The target, a polymerase nucleotidyl transferase domain-containing protein, posed a problem of mixed chemistry. Its binding site combined exposed hydrophobic side chains and stretches of open backbone with clusters of negatively charged aspartates. A binder had to cover the greasy parts without cutting the polar groups off from water or leaving them without partners.

The target sequence was: MPDKGLGRKDIEDILHELKAGLRALYGERLVSVILYGSYARGEATDDSDIDVAVVLKGEVAPGREIDRMLDVTTDLSLEHNTLVGVIPVSVDALEKRNSPLLMNLRREGMSL

The starting design was a 76-residue minibinder: NEQPLTESQVQRLRRFVDITGRLAAASKSERAKRMFRDTKRAFDRAVRGGMTRSDFAGILYALKFILYKKLVFPPQ

The binder met the site mainly through its first and third helices. Each trial made one or more replacements in the template, meaning the best design up to that point. All structures were predicted by computer, and the outcomes were calculated from their interfaces rather than measured.

## Trial 1: Position 15

The first replacement was R to H at position 15, in helix 1, where arginine had formed a salt bridge with the target's D47. The variant scored above the starting design and became the template. Histidine still rested against D47 without the salt bridge, and the binder's L60 gained contact with the target's L70. A compact polar side chain may have suited this acidic loop better than a long one.

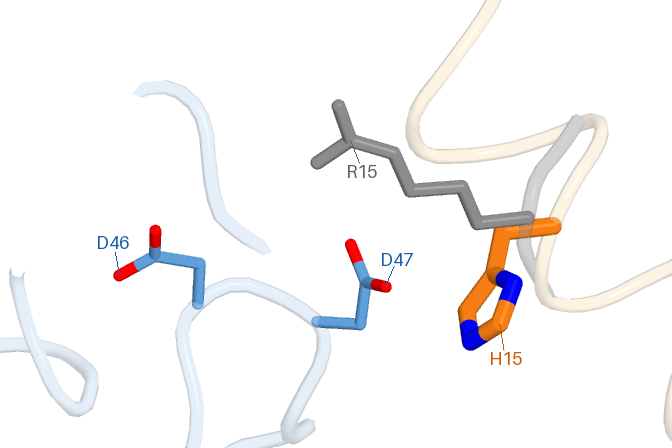
R to H at position 15 near target D46 and D47, with the old side chain gray, the new one orange and target residues blue. Only one of the repeated predictions is pictured each time, with dashes for its possible hydrogen bonds; the text goes by what most predictions agree on, which may be fewer bonds.

## Trial 2: Positions 56 and 68

Helix 3 received F to V at position 56 and Y to F at position 68. F56 had covered the target's T74, S77, L78 and L83, while Y68 had met P62, I87 and P88 and hydrogen-bonded to the P88 backbone. The pair was computed to be strongly unfavorable. No reliable binding arrangement emerged, so the loss of hydrophobic bulk, of the hydroxyl, or of both could have been responsible.

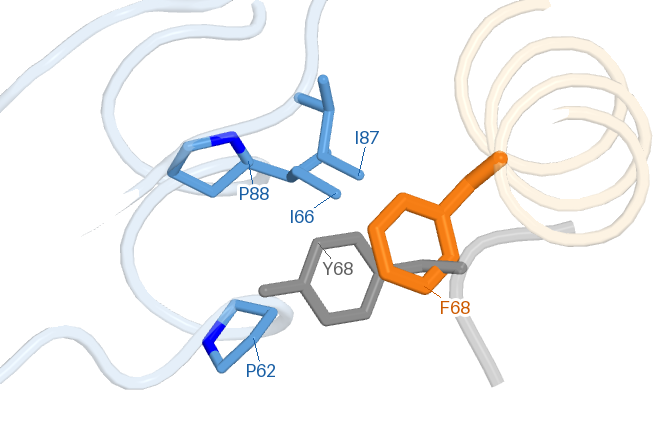
Y to F at position 68, with target P62, I66, I87 and P88.

## Trial 3: Position 57

Next came A to Y at position 57, where a helix 3 methyl group had nestled against the target's L70 and T74. This scored far below the template, and the complex could not be modelled with confidence. There was probably no room for a ring so close to the target's helix.

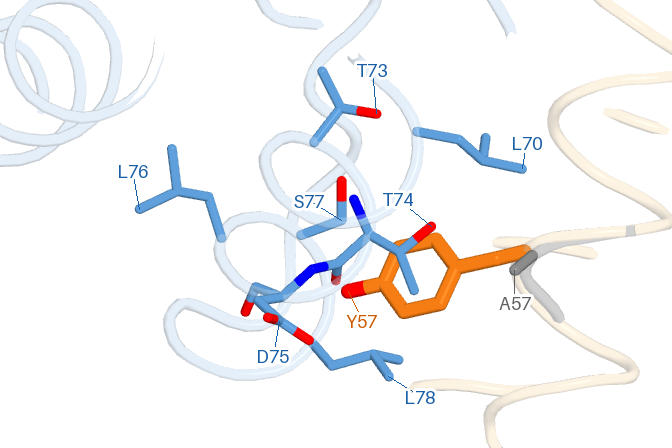
A to Y at position 57, laid onto the template's pose, with target L70 and T73 through L78.

## Trial 4: Position 5

In the binder's opening loop, L to F at position 5 altered a contact with the target's L78. The variant was predicted to bind much more weakly. Its placement was too uncertain to show why, though a rigid ring may have fitted poorly in leucine's space.

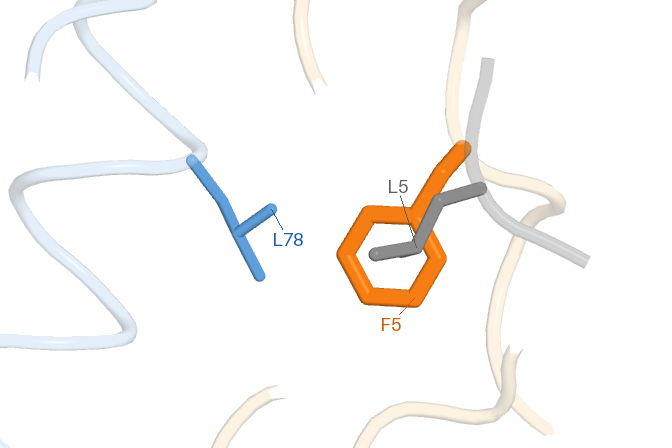
L to F at position 5, beside target L78.

## Trial 5: Position 15 again

H to Y at position 15 enlarged the ring lying against the target's D47. The replacement was expected to hurt, and histidine stayed. Tyrosine touched the same aspartate, so the contacts did not explain the drop, but the result fitted a preference for smaller side chains here.

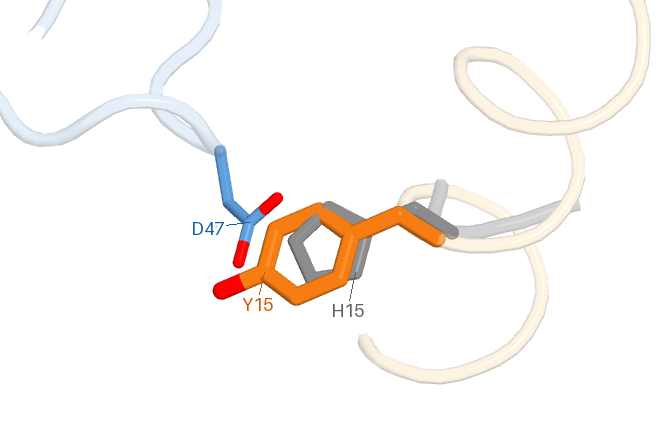
H to Y at position 15, beside target D47.

## Trial 6: Position 64

In helix 3, K to Q at position 64 replaced a lysine that had lain against the target's I66 and G85. The variant scored far above the template and took its place. Glutamine kept those contacts and added a hydrogen bond to the target's V86 backbone. Elsewhere, binder residues F16, L60 and F65 gained contact with target residues D49, T73 and P62, respectively, while the binder's Y68 lost its hydrogen bond. A neutral amide probably satisfied the exposed strand while avoiding the cost of partly burying a charge.

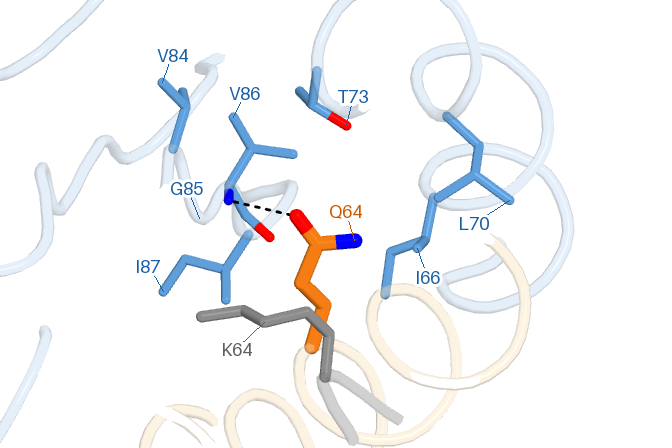
K to Q at position 64, with target I66, G85, V86 and their neighbors.

## Trial 7: Position 16

F to Y at position 16 added a hydroxyl to a helix 1 ring that had touched the target's D49 and L83. Predicted binding was essentially unchanged, and phenylalanine was retained. Tyrosine met the same residues with no new hydrogen bond, suggesting that the ring did the work.

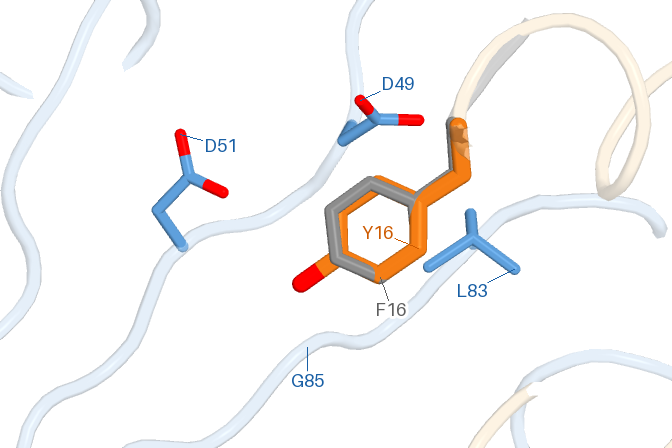
F to Y at position 16, with target D49, D51, L83 and G85.

## Trial 8: Position 73

In the binder's tail, F to V at position 73 removed a ring that had leaned on the target's R97. The variant scored level with the template and was set aside. Valine only grazed R97 and S99, so this peripheral packing apparently mattered little.

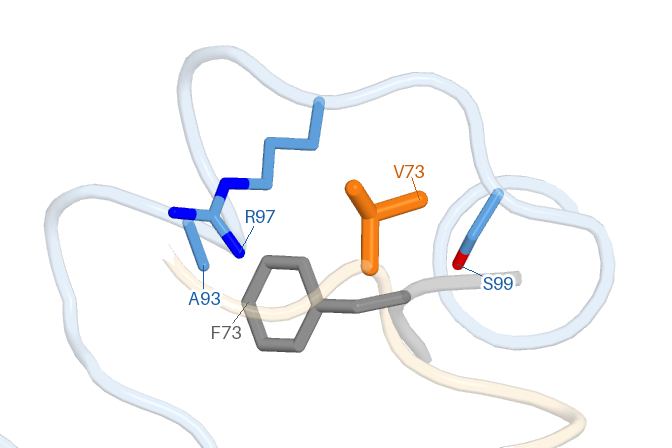
F to V at position 73, with target A93, R97 and S99.

## Trial 9: Position 72

At the end of helix 3, V to M at position 72 changed a residue whose backbone had hydrogen-bonded to the target's S99. The effect was computed to be neutral, leaving the template as it was. The backbone bond moved to the target's R97, and methionine reached L101 and L102. Contacts lost by the binder's F16, Q64 and P74 may have cancelled that gain.

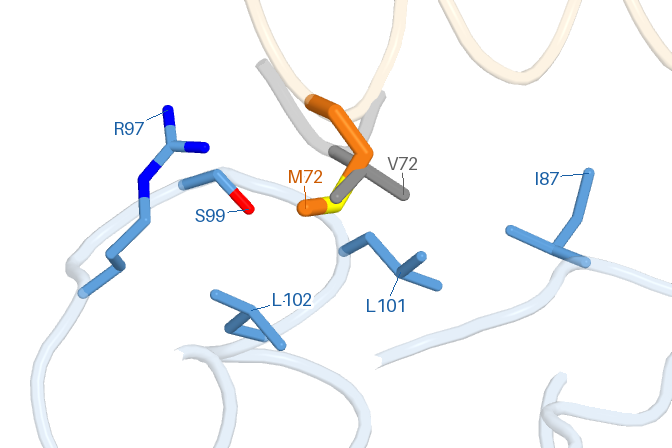
V to M at position 72, with target R97, S99, L101 and L102.

## Trial 10: Position 61

Y to L at position 61 replaced a helix 3 ring that had spanned the target's G63, I66, D67 and L70. This design was predicted to bind more weakly. Leucine no longer reached G63, and the binder's F56 and L60 also lost some packing. The broad ring probably covered the shallow surface around that glycine better.

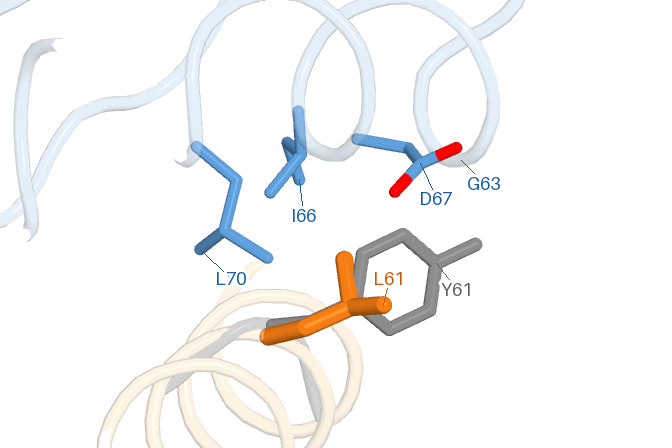
Y to L at position 61, with target G63, I66, D67 and L70.

## Trial 11: Positions 12 and 15

Helix 1 received R to K at position 12 and H to N at position 15. R12 had formed a salt bridge with the target's D47 and hydrogen bonds to the backbone of D46, S48 and N81. In this template, H15 had bonded to the D47 backbone. The pair was expected neither to help nor to hurt, and was not kept. Lysine preserved the salt bridge and the D46 bond, while asparagine just brushed D47. Keeping a positive charge beside the loop may have been enough.

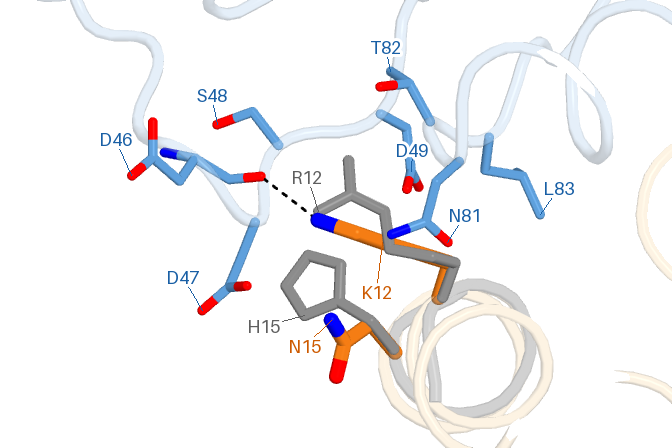
R to K at position 12 and H to N at position 15, with target D46 through D49 and N81 through L83.

## Trial 12: Position 53

R to M at position 53 removed a charge from helix 3. Arginine had formed salt bridges with the target's D71 and D75 while lying across T74 and L78. The replacement was computed to be highly unfavorable, and no dependable model of the complex resulted. Methionine could mimic arginine's greasy stem but not its charged tip, which pointed to the salt bridges as the likely loss.

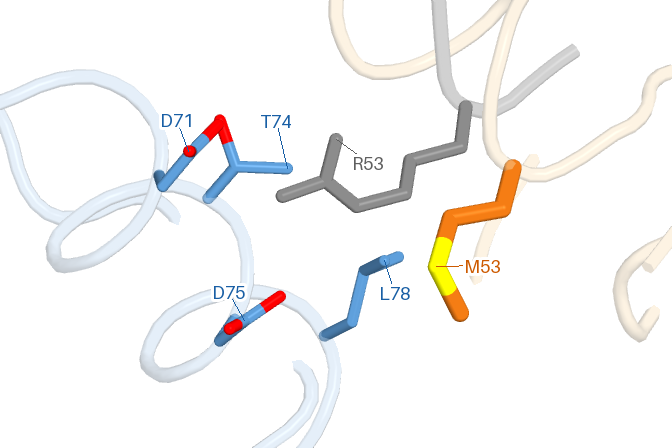
R to M at position 53, with target D71, T74, D75 and L78.

## Trial 13: Position 9

In helix 1, Q to L at position 9 replaced a glutamine that had touched the target's L78 and hydrogen-bonded to its backbone. The variant scored below the template. Leucine contacted S77, L78 and T82 without that bond, and the binder's R12, H15 and F16 also shed contacts. A branched, nonpolar side chain may have unsettled the helix's fit along the target's loops.

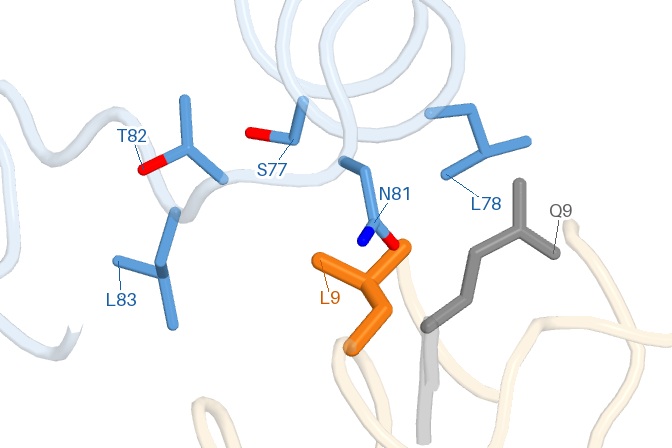
Q to L at position 9, with target S77, L78, N81, T82 and L83.

## Trial 14: Position 13

L to V at position 13 shortened a helix 1 residue that had only skimmed the target's L83. The change was expected to hurt badly. Valine skimmed L83 too, so direct contact offered no explanation, although the binder's F56 lost its hold on that residue. Leucine may have braced the binder from within, a job less suited to valine, which is smaller and a poorer helix former.

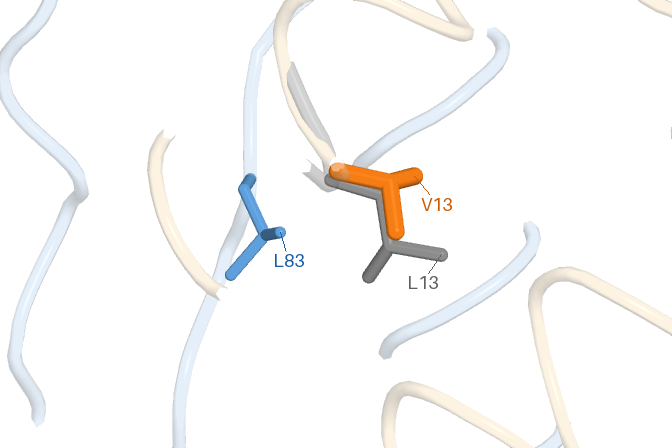
L to V at position 13, near target L83.

## Trial 15: Positions 9 and 57

This trial combined Q to L at position 9 with A to L at position 57. Glutamine had bonded to the target's L78 backbone, and alanine had sat against L70 and T74. The combination scored far below the template and had no trustworthy predicted placement. Since the position 9 replacement had done less harm alone, crowding at position 57 probably added to the damage, as suspected with tyrosine.

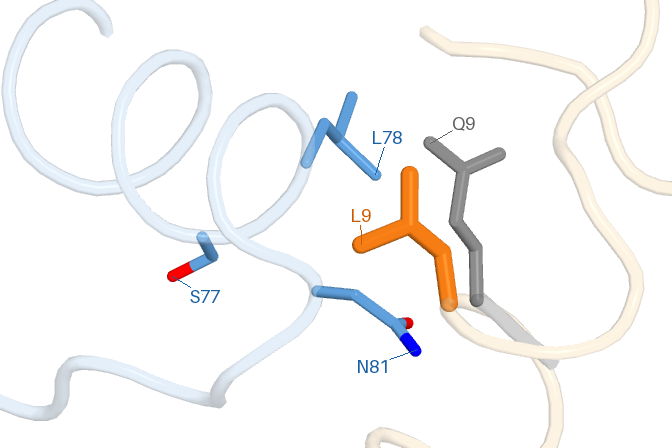
Q to L at position 9, laid onto the template's pose, with target S77, L78 and N81.

## Trial 16: Positions 19 and 70

I to R at position 19, in helix 1, came with K to V at position 70, in helix 3. Isoleucine had hardly reached the target's D49, and lysine had made no consistent target contact. The variant was predicted to bind more tightly, and both replacements entered the template. Arginine formed salt bridges with the target's D49 and D51, while valine remained without a steady partner. The new charge pairing was a plausible cause, but neither replacement was tested alone.

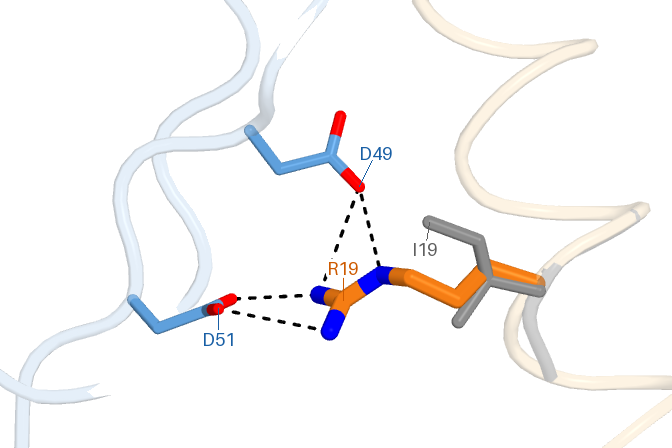
I to R at position 19, with target D49 and D51.

## Trial 17: Positions 9 and 72

Q to M at position 9 was paired with V to N at position 72. Q9 had hydrogen-bonded with the target's L78 and N81, and the V72 backbone with the target's S99. The variant scored about the same as the template and was not adopted. Methionine lay against S77, L78 and N81, asparagine bonded to S99, and the binder's L71 gained a backbone hydrogen bond with the target's L101. Gains at one end may have balanced losses at the other.

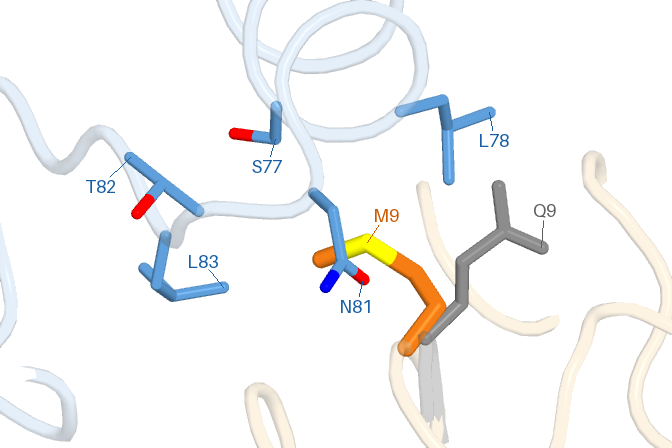
Q to M at position 9, with target S77, L78, N81, T82 and L83.

## What the predictions favored

The best design came from trial 16 and scored far above the start. It carried R to H at position 15, I to R at position 19, K to Q at position 64 and K to V at position 70.

Its sequence was: NEQPLTESQVQRLRHFVDRTGRLAAASKSERAKRMFRDTKRAFDRAVRGGMTRSDFAGILYALQFILYKVLVFPPQ

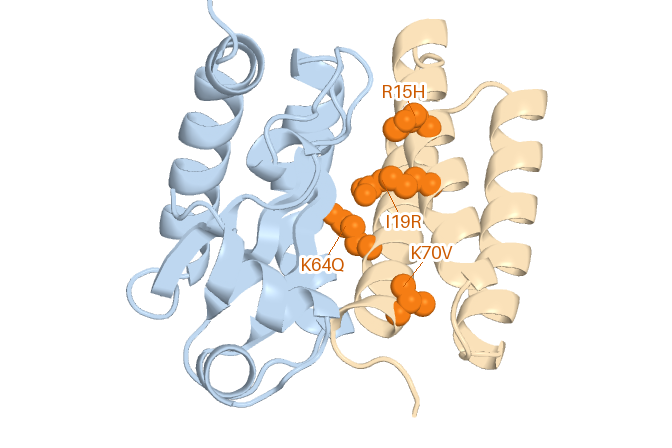
The final complex, with the target pale blue, the binder pale orange and side chains that differed from the start as orange spheres.

The predictions favored a closely fitted hydrophobic face on helix 3. That meant aromatic rings at binder positions 56, 61 and 68, though only 61 was tested alone, and a tiny side chain at 57. Polar groups flanked that packing, with arginine at 53 for the target's D71 and D75, and a neutral amide at 64 for its V86 backbone.

On helix 1, they favored positive charges at 12 and probably 19 facing the target's aspartates, a compact polar residue at 15, and leucine at 13, along with leucine at 5 in the preceding loop. Position 16 accepted either ring tried, and 72 and 73 tolerated change. The replacements to avoid were those that added bulk at 5, 15 or 57, removed the charge at 53, shortened 13, or put leucine at 9 or 61.